# Minibinder design against a Bacteroidota MerR family regulator

The target was a MerR family transcriptional regulator from Bacteroidota, possibly a single domain of it. Its binding site was mostly helical, with a hydrophobic middle flanked by charged residues.

Target sequence: METDQLIAADKFCTYYNVEYTFVESLEEIGLLETIFVKETQFIHIPELHKIERMLRLHDDLAINAEGIGAVHTLLDQMELMKLEIINLKNKLRFYEERH

Starting minibinder, 88 residues: MSKDQKKVKKFFKILAEDIKDPEIKKDYERSIKLVDKLFKKLKGDKKAEEFLGNPGGMIILAAFFLLGDEDDDDKYVDKLVDYFQKLN

The predicted pose of the binder on its target:
Amino acid sequence: METDQLIAADKFCTYYNVEYTFVESLEEIGLLETIFVKETQFIHIPELHKIERMLRLHDDLAINAEGIGAVHTLLDQMELMKLEIINLKNKLRFYEERH
Amino acid sequence: MSKDQKKVKKFFKILAEDIKDPEIKKDYERSIKLVDKLFKKLKGDKKAEEFLGNPGGMIILAAFFLLGDEDDDDKYVDKLVDYFQKLN
Repeated sequence: METDQLIAADKFCTYYNVEYTFVESLEEIGLLETIFVKETQFIHIPELHKIERMLRLHDDLAINAEGIGAVHTLLDQMELMKLEIINLKNKLRFYEERH
Repeated sequence: MSKDQKKVKKFFKILAEDIKDPEIKKDYERSIKLVDKLFKKLKGDKKAEEFLGNPGGMIILAAFFLLGDEDDDDKYVDKLVDYFQKLN
């Protein structure tokens, strides 16, 4: 595992101006995975993209971590459903044009 | 503009900025305009406005805007007004 893909959790909290308890809450609900190296907690940098939307919702709209979990899960599912609806509409349009 | 209307618009602006898929991004950007029309017609219905300003209301609205099948903005807003007023 390459350590240049890690950020210390305390530096993450300083950079994004969040409390460490928010990181713990996201980890508790399964939205964030961390690792420990010599008793220091680290976040994998590619995970940062996943959580930046959640940080903005938390900071800008005052949604707590549990609410963020629900919002994130439901939005992901609805966006996937929209993409499948588009796919099915394209297949139906193709059938109607040939039939 | 009410406090709740500002919150709902901010929610969709964040979603639009985060999404890369052009069709979903287009839906979220259209949603910002529809929120203005919706709140204009809901003006004075404080329970409906407050509900939409909560995360549950914002998610329900996102489901309508992503998964709904109505291209006429005014007709769609009328359907949504009817729905949210019946919840009260």

The binder met this site mainly through helices 1, 2 and 4. All structures and outcomes here were computed, and none was tested experimentally. Each mutant was built from and compared with the best design so far, called the template, and its changes were carried forward only where stated.

## 1. L15F and A62D

With L15F and A62D, the binder was predicted to hold the target more loosely. Binder Leu15 had rested against target Leu75, while Ala62 grazed Leu75 and Met78. The mutant had no reliable pose. Either extra bulk or a charge beside this hydrophobic patch could have been responsible.

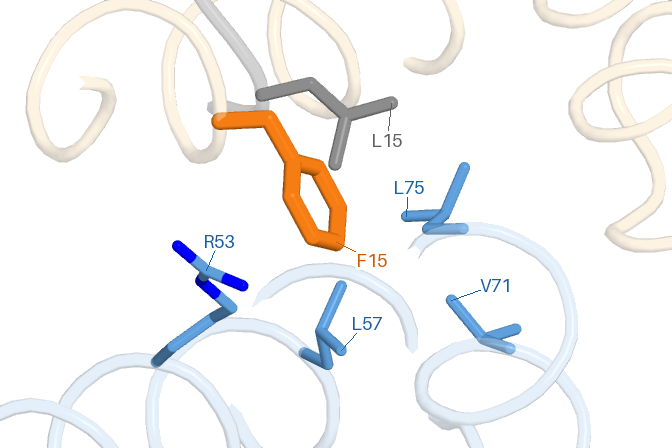
L15F, with the old side chain in gray, the new one in orange, and target Arg53, Leu57, Val71 and Leu75 in blue. Dashes in these pictures mark polar contacts in a single prediction; only those that persist from model to model count as bonds in the text.

## 2. I14Y and A62W

The I14Y and A62W mutant, modelled with the target, appeared to be a much weaker binder. Binder Ile14 had lain against target Arg56, Leu57 and Asp60. No dependable complex emerged; the large rings may have crowded the interface, but their effects could not be separated.

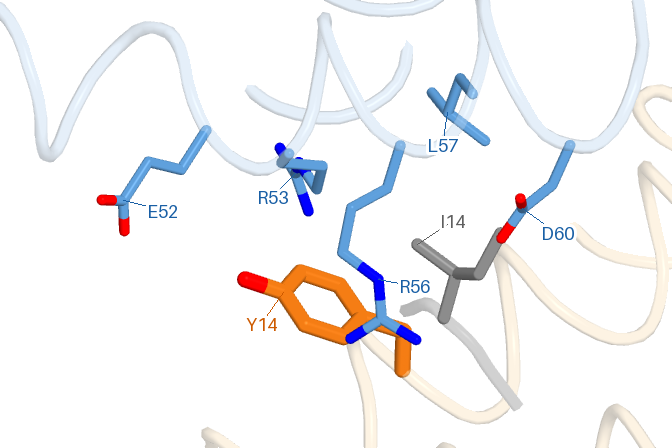
I14Y laid onto the template's pose, with target Arg53, Arg56, Leu57 and Asp60.

## 3. K7L and K10F

Here K7L and K10F were examined, and predicted binding was diminished. Both binder lysines had contacted target Leu61, and Lys10 had formed a salt bridge with Asp60. The new pose was uncertain, but neither hydrophobic replacement could pair with that acid, a plausible cost.

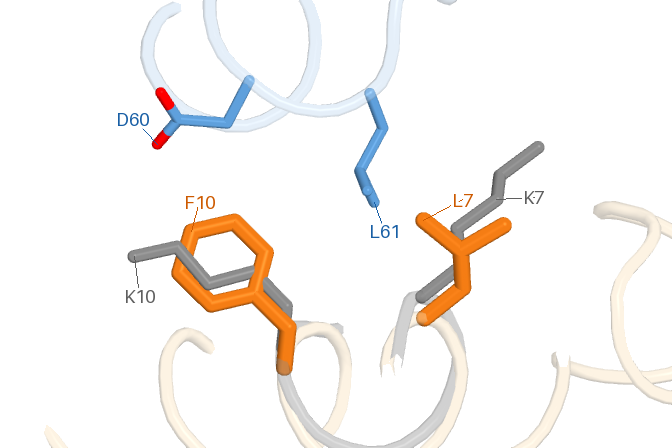
K7L and K10F with target Asp60 and Leu61.

## 4. I14T

I14T was predicted to loosen binding. The mutant could not be placed with confidence. Threonine is smaller and more polar than isoleucine, so it probably covered target Leu57 and its neighbours less well.

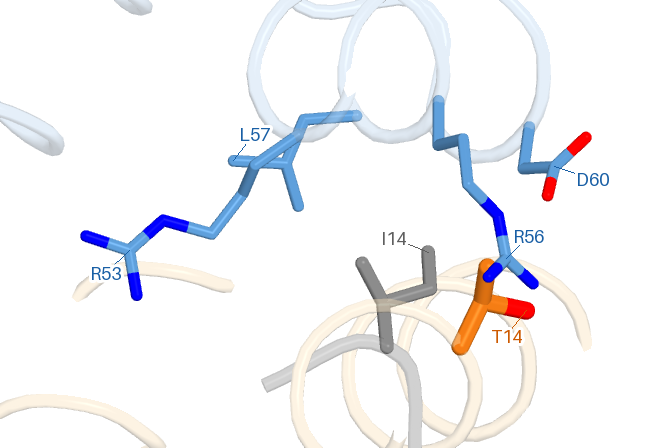
I14T superimposed on the template's pose, with target Arg53, Arg56, Leu57 and Asp60.

## 5. I24E

In the modelled complex, I24E seemed to give a weaker binder. Ile24, in binder helix 2, had leaned on target Glu79 and Leu83. The new contacts were unresolved, but a glutamate would likely repel the former and suit the latter poorly.

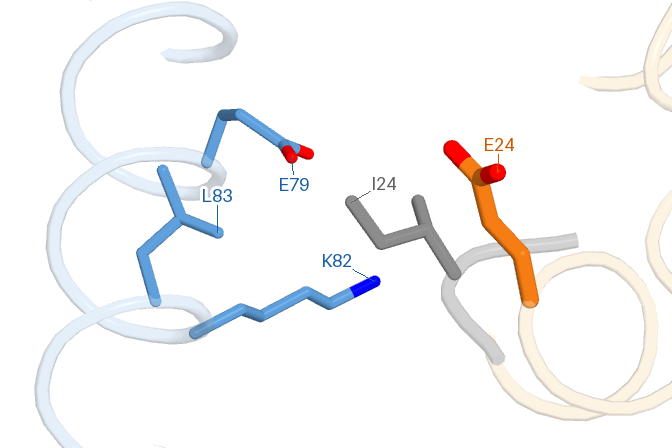
I24E with target Glu79, Lys82 and Leu83.

## 6. K20P

K20P was examined next, and it enhanced predicted binding. Neither lysine nor proline at this binder loop position touched the target consistently. Elsewhere, binder Asp21 gained contact with target Leu83, and binder Phe11 lost contact with Val71. Proline restricts the backbone and may have steadied the loop between helices 1 and 2. This mutant became the template.

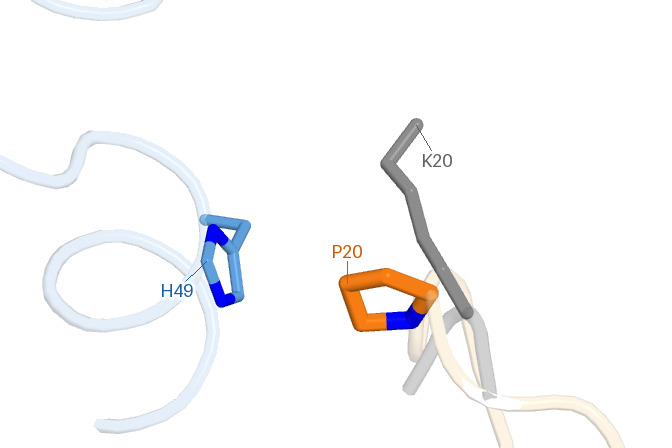
K20P with target His49.

## 7. I59F, L61I and A63E

With I59F, L61I and A63E, the binder was expected to bind more loosely. Ile59, in binder helix 4, had nestled against target Val71, Leu74, Leu75 and Met78; Phe59 met Ile63, Gly67 and Val71 in a shifted pose. Binder position 61 made no lasting contact either way, and Glu63 lost the alanine's light touch on target Met78.

Binder Phe11 and Tyr28 gained contacts, but Leu15, Asp21 and Glu23 parted from target Arg53, Leu83 and Ile86, respectively. The bulky ring may have displaced the binder, although no change was isolated.

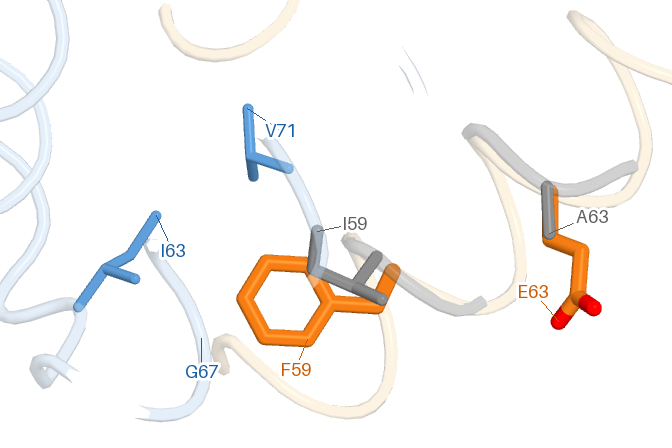
I59F and A63E with target Ile63, Gly67 and Val71, the template laid onto the new pose.

## 8. I59L and L67A

The modelled I59L and L67A mutant appeared to be a weaker binder. Binder Leu59 kept target Val71, Leu74 and Leu75 but no longer reached Met78. Ala67 gave up the leucine's packing against target Met81 and Lys82. Reduced hydrophobic coverage of this target helix was a likely cause.

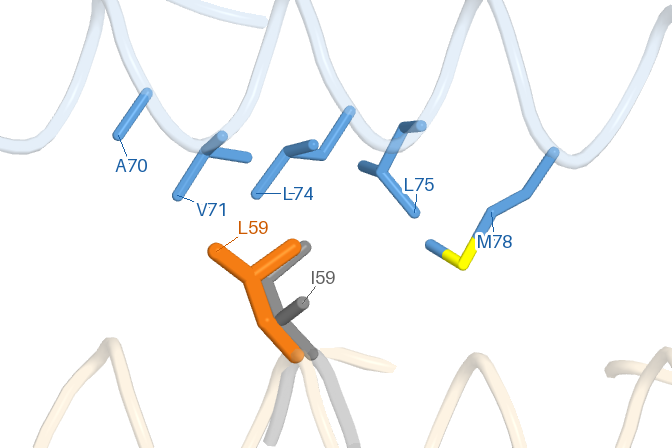
I59L with target Val71, Leu74, Leu75 and Met78.

## 9. D27V and I59L

Here D27V was paired with I59L, and computed binding improved. Binder Asp27 had formed a salt bridge with target Lys82, which Val27 only brushed. Leu59 again met target Val71, Leu74 and Leu75, while binder Leu66 gained contact with Glu79.

The contacts did not clearly explain the gain. Since mutant 8 shared I59L, the contrast suggested that L67A had hurt, that D27V helped, or both. D27V and I59L entered the template.

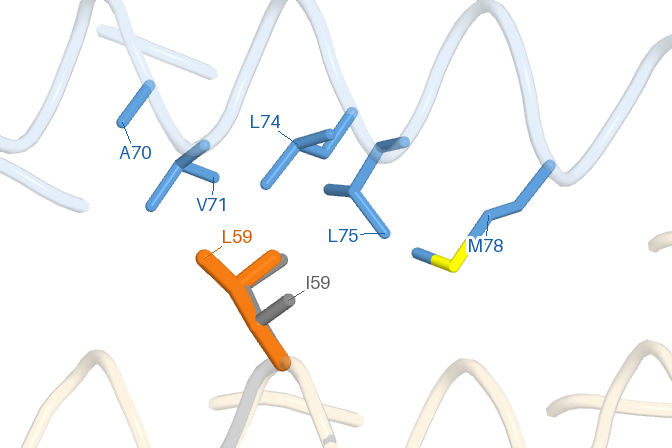
I59L amid target Ala70, Val71, Leu74, Leu75 and Met78.

## 10. L15Y and L59N

L15Y and L59N were predicted to loosen binding greatly. Both binder leucines had contacted target Leu75, with Leu15 also lying against Arg53. No trustworthy pose was found. Burying a hydroxyl or an amide without hydrogen-bond partners is costly, which may explain the loss.

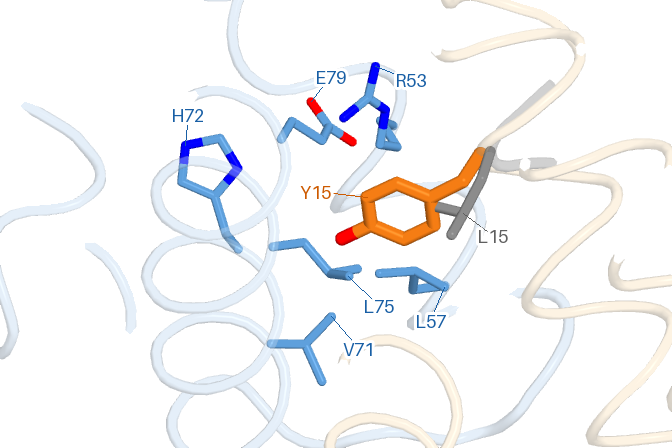
L15Y with target Arg53, Leu57, Val71 and Leu75.

## 11. K7R

The K7R mutant, modelled with the target, seemed to bind about as well as the template. Binder Arg7 kept the contact with target Leu61 and added a hydrogen bond to its backbone. That bond brought no evident benefit, and the template retained lysine.

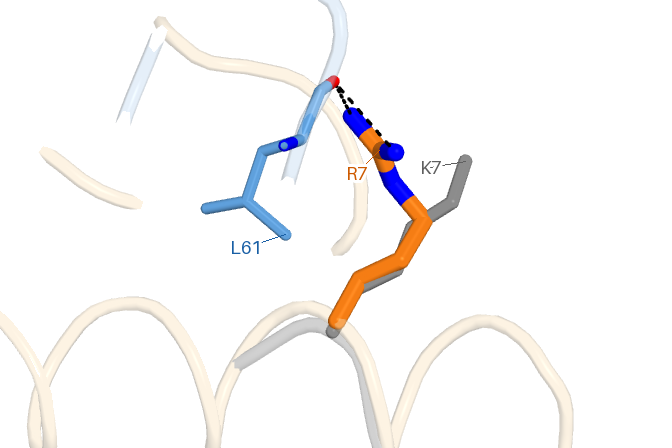
K7R with target Leu61.

## 12. K7E

Here K7E was examined, and predicted binding fell sharply. Binder Glu7 still rested on target Leu61, so the contacts alone did not explain the result. Because lysine and arginine had fared alike, charge probably mattered, perhaps through repulsion between the glutamate and target Asp60.

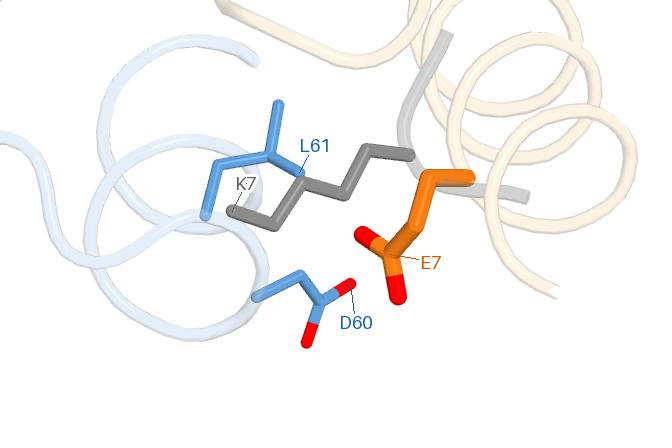
K7E with target Asp60 and Leu61.

## 13. K10Y, L15V and L59M

With K10Y, L15V and L59M, the binder was predicted to bind far more loosely. Binder Lys10 had lain against target Asp60 and Leu61, while Leu15 and Leu59 covered the patch around Leu75. The mutant's placement was uncertain. Lost positive charge, the shorter valine and the more flexible methionine could each have contributed.

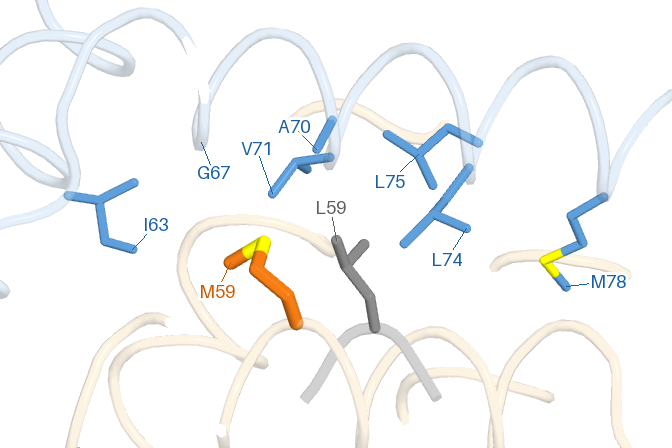
L59M with target Ile63, Val71, Leu74, Leu75 and Met78.

## 14. Y28M

Modelled in complex, the Y28M mutant appeared to be a much weaker binder. Binder Tyr28 had packed against target Glu79 and hydrogen-bonded to it, whereas Met28 contacted Met78. The pose shifted: binder Asp21 left target Leu83 and approached the similarly charged Glu79, and binder Leu15 lost Arg53. New packing by binder Phe11 and Asp18 apparently did not compensate. The tyrosine's hold on Glu79 probably helped to orient the binder.

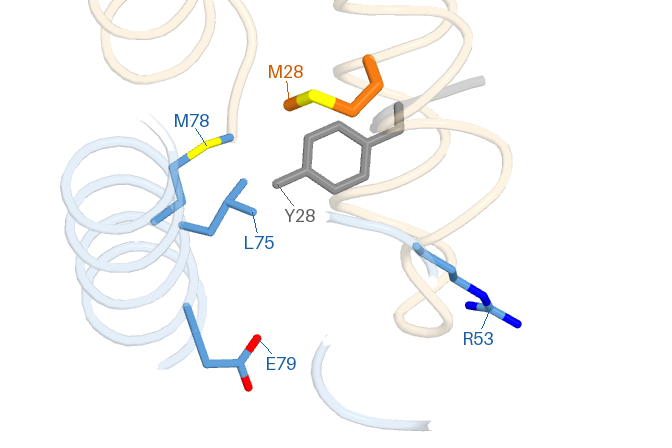
Y28M with target Arg53, Leu75, Met78 and Glu79.

## 15. K10R, E17S and I19E

K10R, E17S and I19E were examined together, and predicted binding was enhanced. Binder Arg10 kept the packing against target Asp60 and Leu61 and formed a salt bridge with Asp60, which Lys10 no longer made in the template. Ser17 replaced the glutamate's packing and salt bridge at target Arg56 with a hydrogen bond.

In the binder loop, Ile19 had only skimmed target Arg53 and Glu79; Glu19 formed a salt bridge with Arg53, though it lay near the negative Glu79. Better charge pairing overall plausibly drove the gain, but no single change could be credited. All three joined the template.

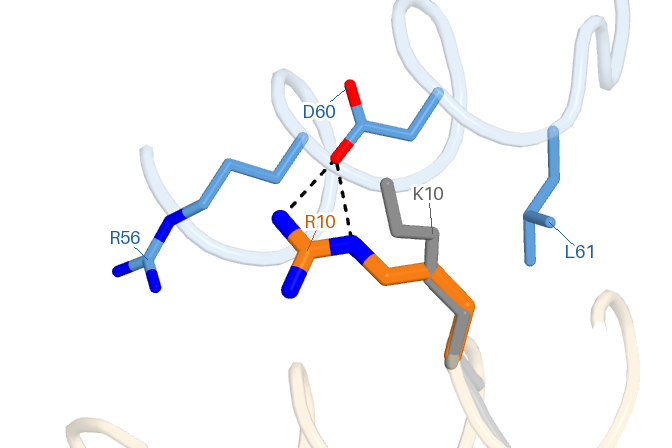
K10R with target Arg56, Asp60 and Leu61.

## 16. K7F, P20M and Y28M

K7F, P20M and Y28M were predicted to make binding much looser. In the template, Lys7 contacted target Leu61, Pro20 now touched His49, and Tyr28 hydrogen-bonded to Glu79. The mutant yielded no reliable arrangement. Y28M had been very costly alone and may have sufficed here, leaving the other changes' effects unknown.

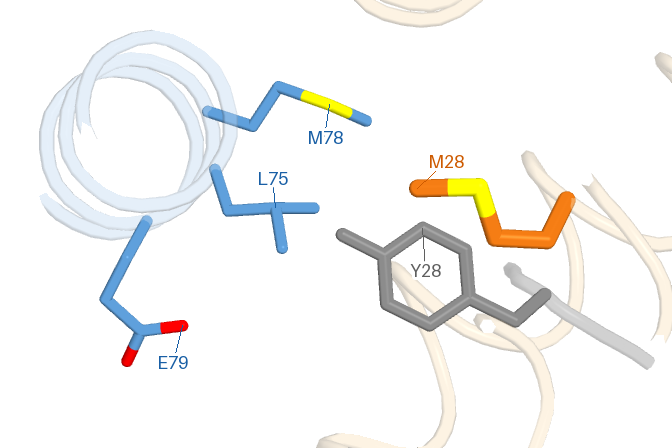
Y28M with target Leu75, Met78 and Glu79.

## 17. F11T, E23D and L66K

The modelled F11T, E23D and L66K mutant seemed a far weaker binder. Binder Phe11 had covered target Leu57 and Leu61, and Glu23 had touched Ile86. Binder Leu66 had lain against Met78, Glu79 and Lys82, with a backbone hydrogen bond to Lys82. The new pose was unresolved; shorter side chains may have removed packing, and Lys66 may have repelled target Lys82.

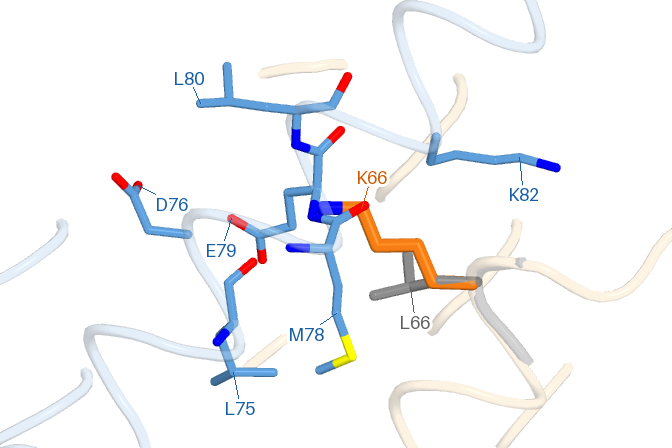
L66K laid onto the template's pose, with target Leu75, Met78, Glu79 and Lys82.

## The final design and what the target favored

Mutant 15 was the best design overall, carrying K10R, E17S, I19E, K20P, D27V and I59L. It was predicted to bind far better than the starting design, with a confidently modelled interface.

Final sequence: MSKDQKKVKRFFKILASDEPDPEIKKVYERSIKLVDKLFKKLKGDKKAEEFLGNPGGMLILAAFFLLGDEDDDDKYVDKLVDYFQKLN

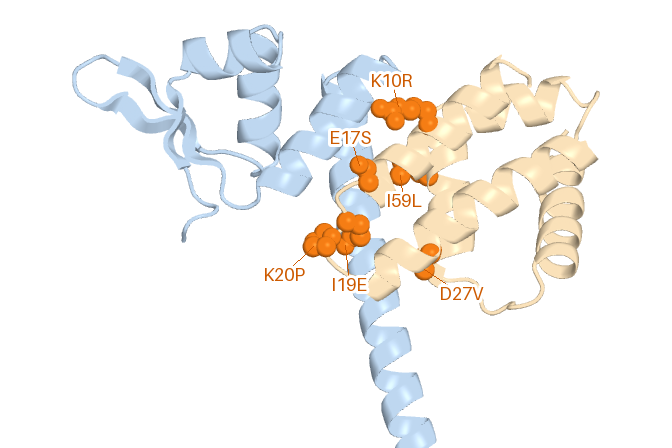
The final complex, with the target in pale blue, the binder in pale orange and the side chains that differ from the start as orange spheres.

The predictions favored a hydrophobic centre. Binder Phe11, Ile14 and Leu15 together covered target Leu57, Leu61 and Leu75, while binder Leu59, Leu66 and Leu67 followed the target helix from Val71 to Lys82. In binder helix 2, nonpolar Ile24 and hydrogen-bonding Tyr28 suited the surface around target Glu79.

Around that centre, the favored binder had lysine or arginine at position 7, Arg10 opposite target Asp60, and polar or acidic residues at 17 to 19 facing target Arg53 and Arg56. Proline at binder position 20 helped, possibly by shaping the loop.

Single changes argued against glutamate at binder positions 7 and 24, threonine at 14 and methionine at 28. Less directly, combined changes argued against adding large rings or polar groups to the hydrophobic centre, or shortening the side chains that covered it.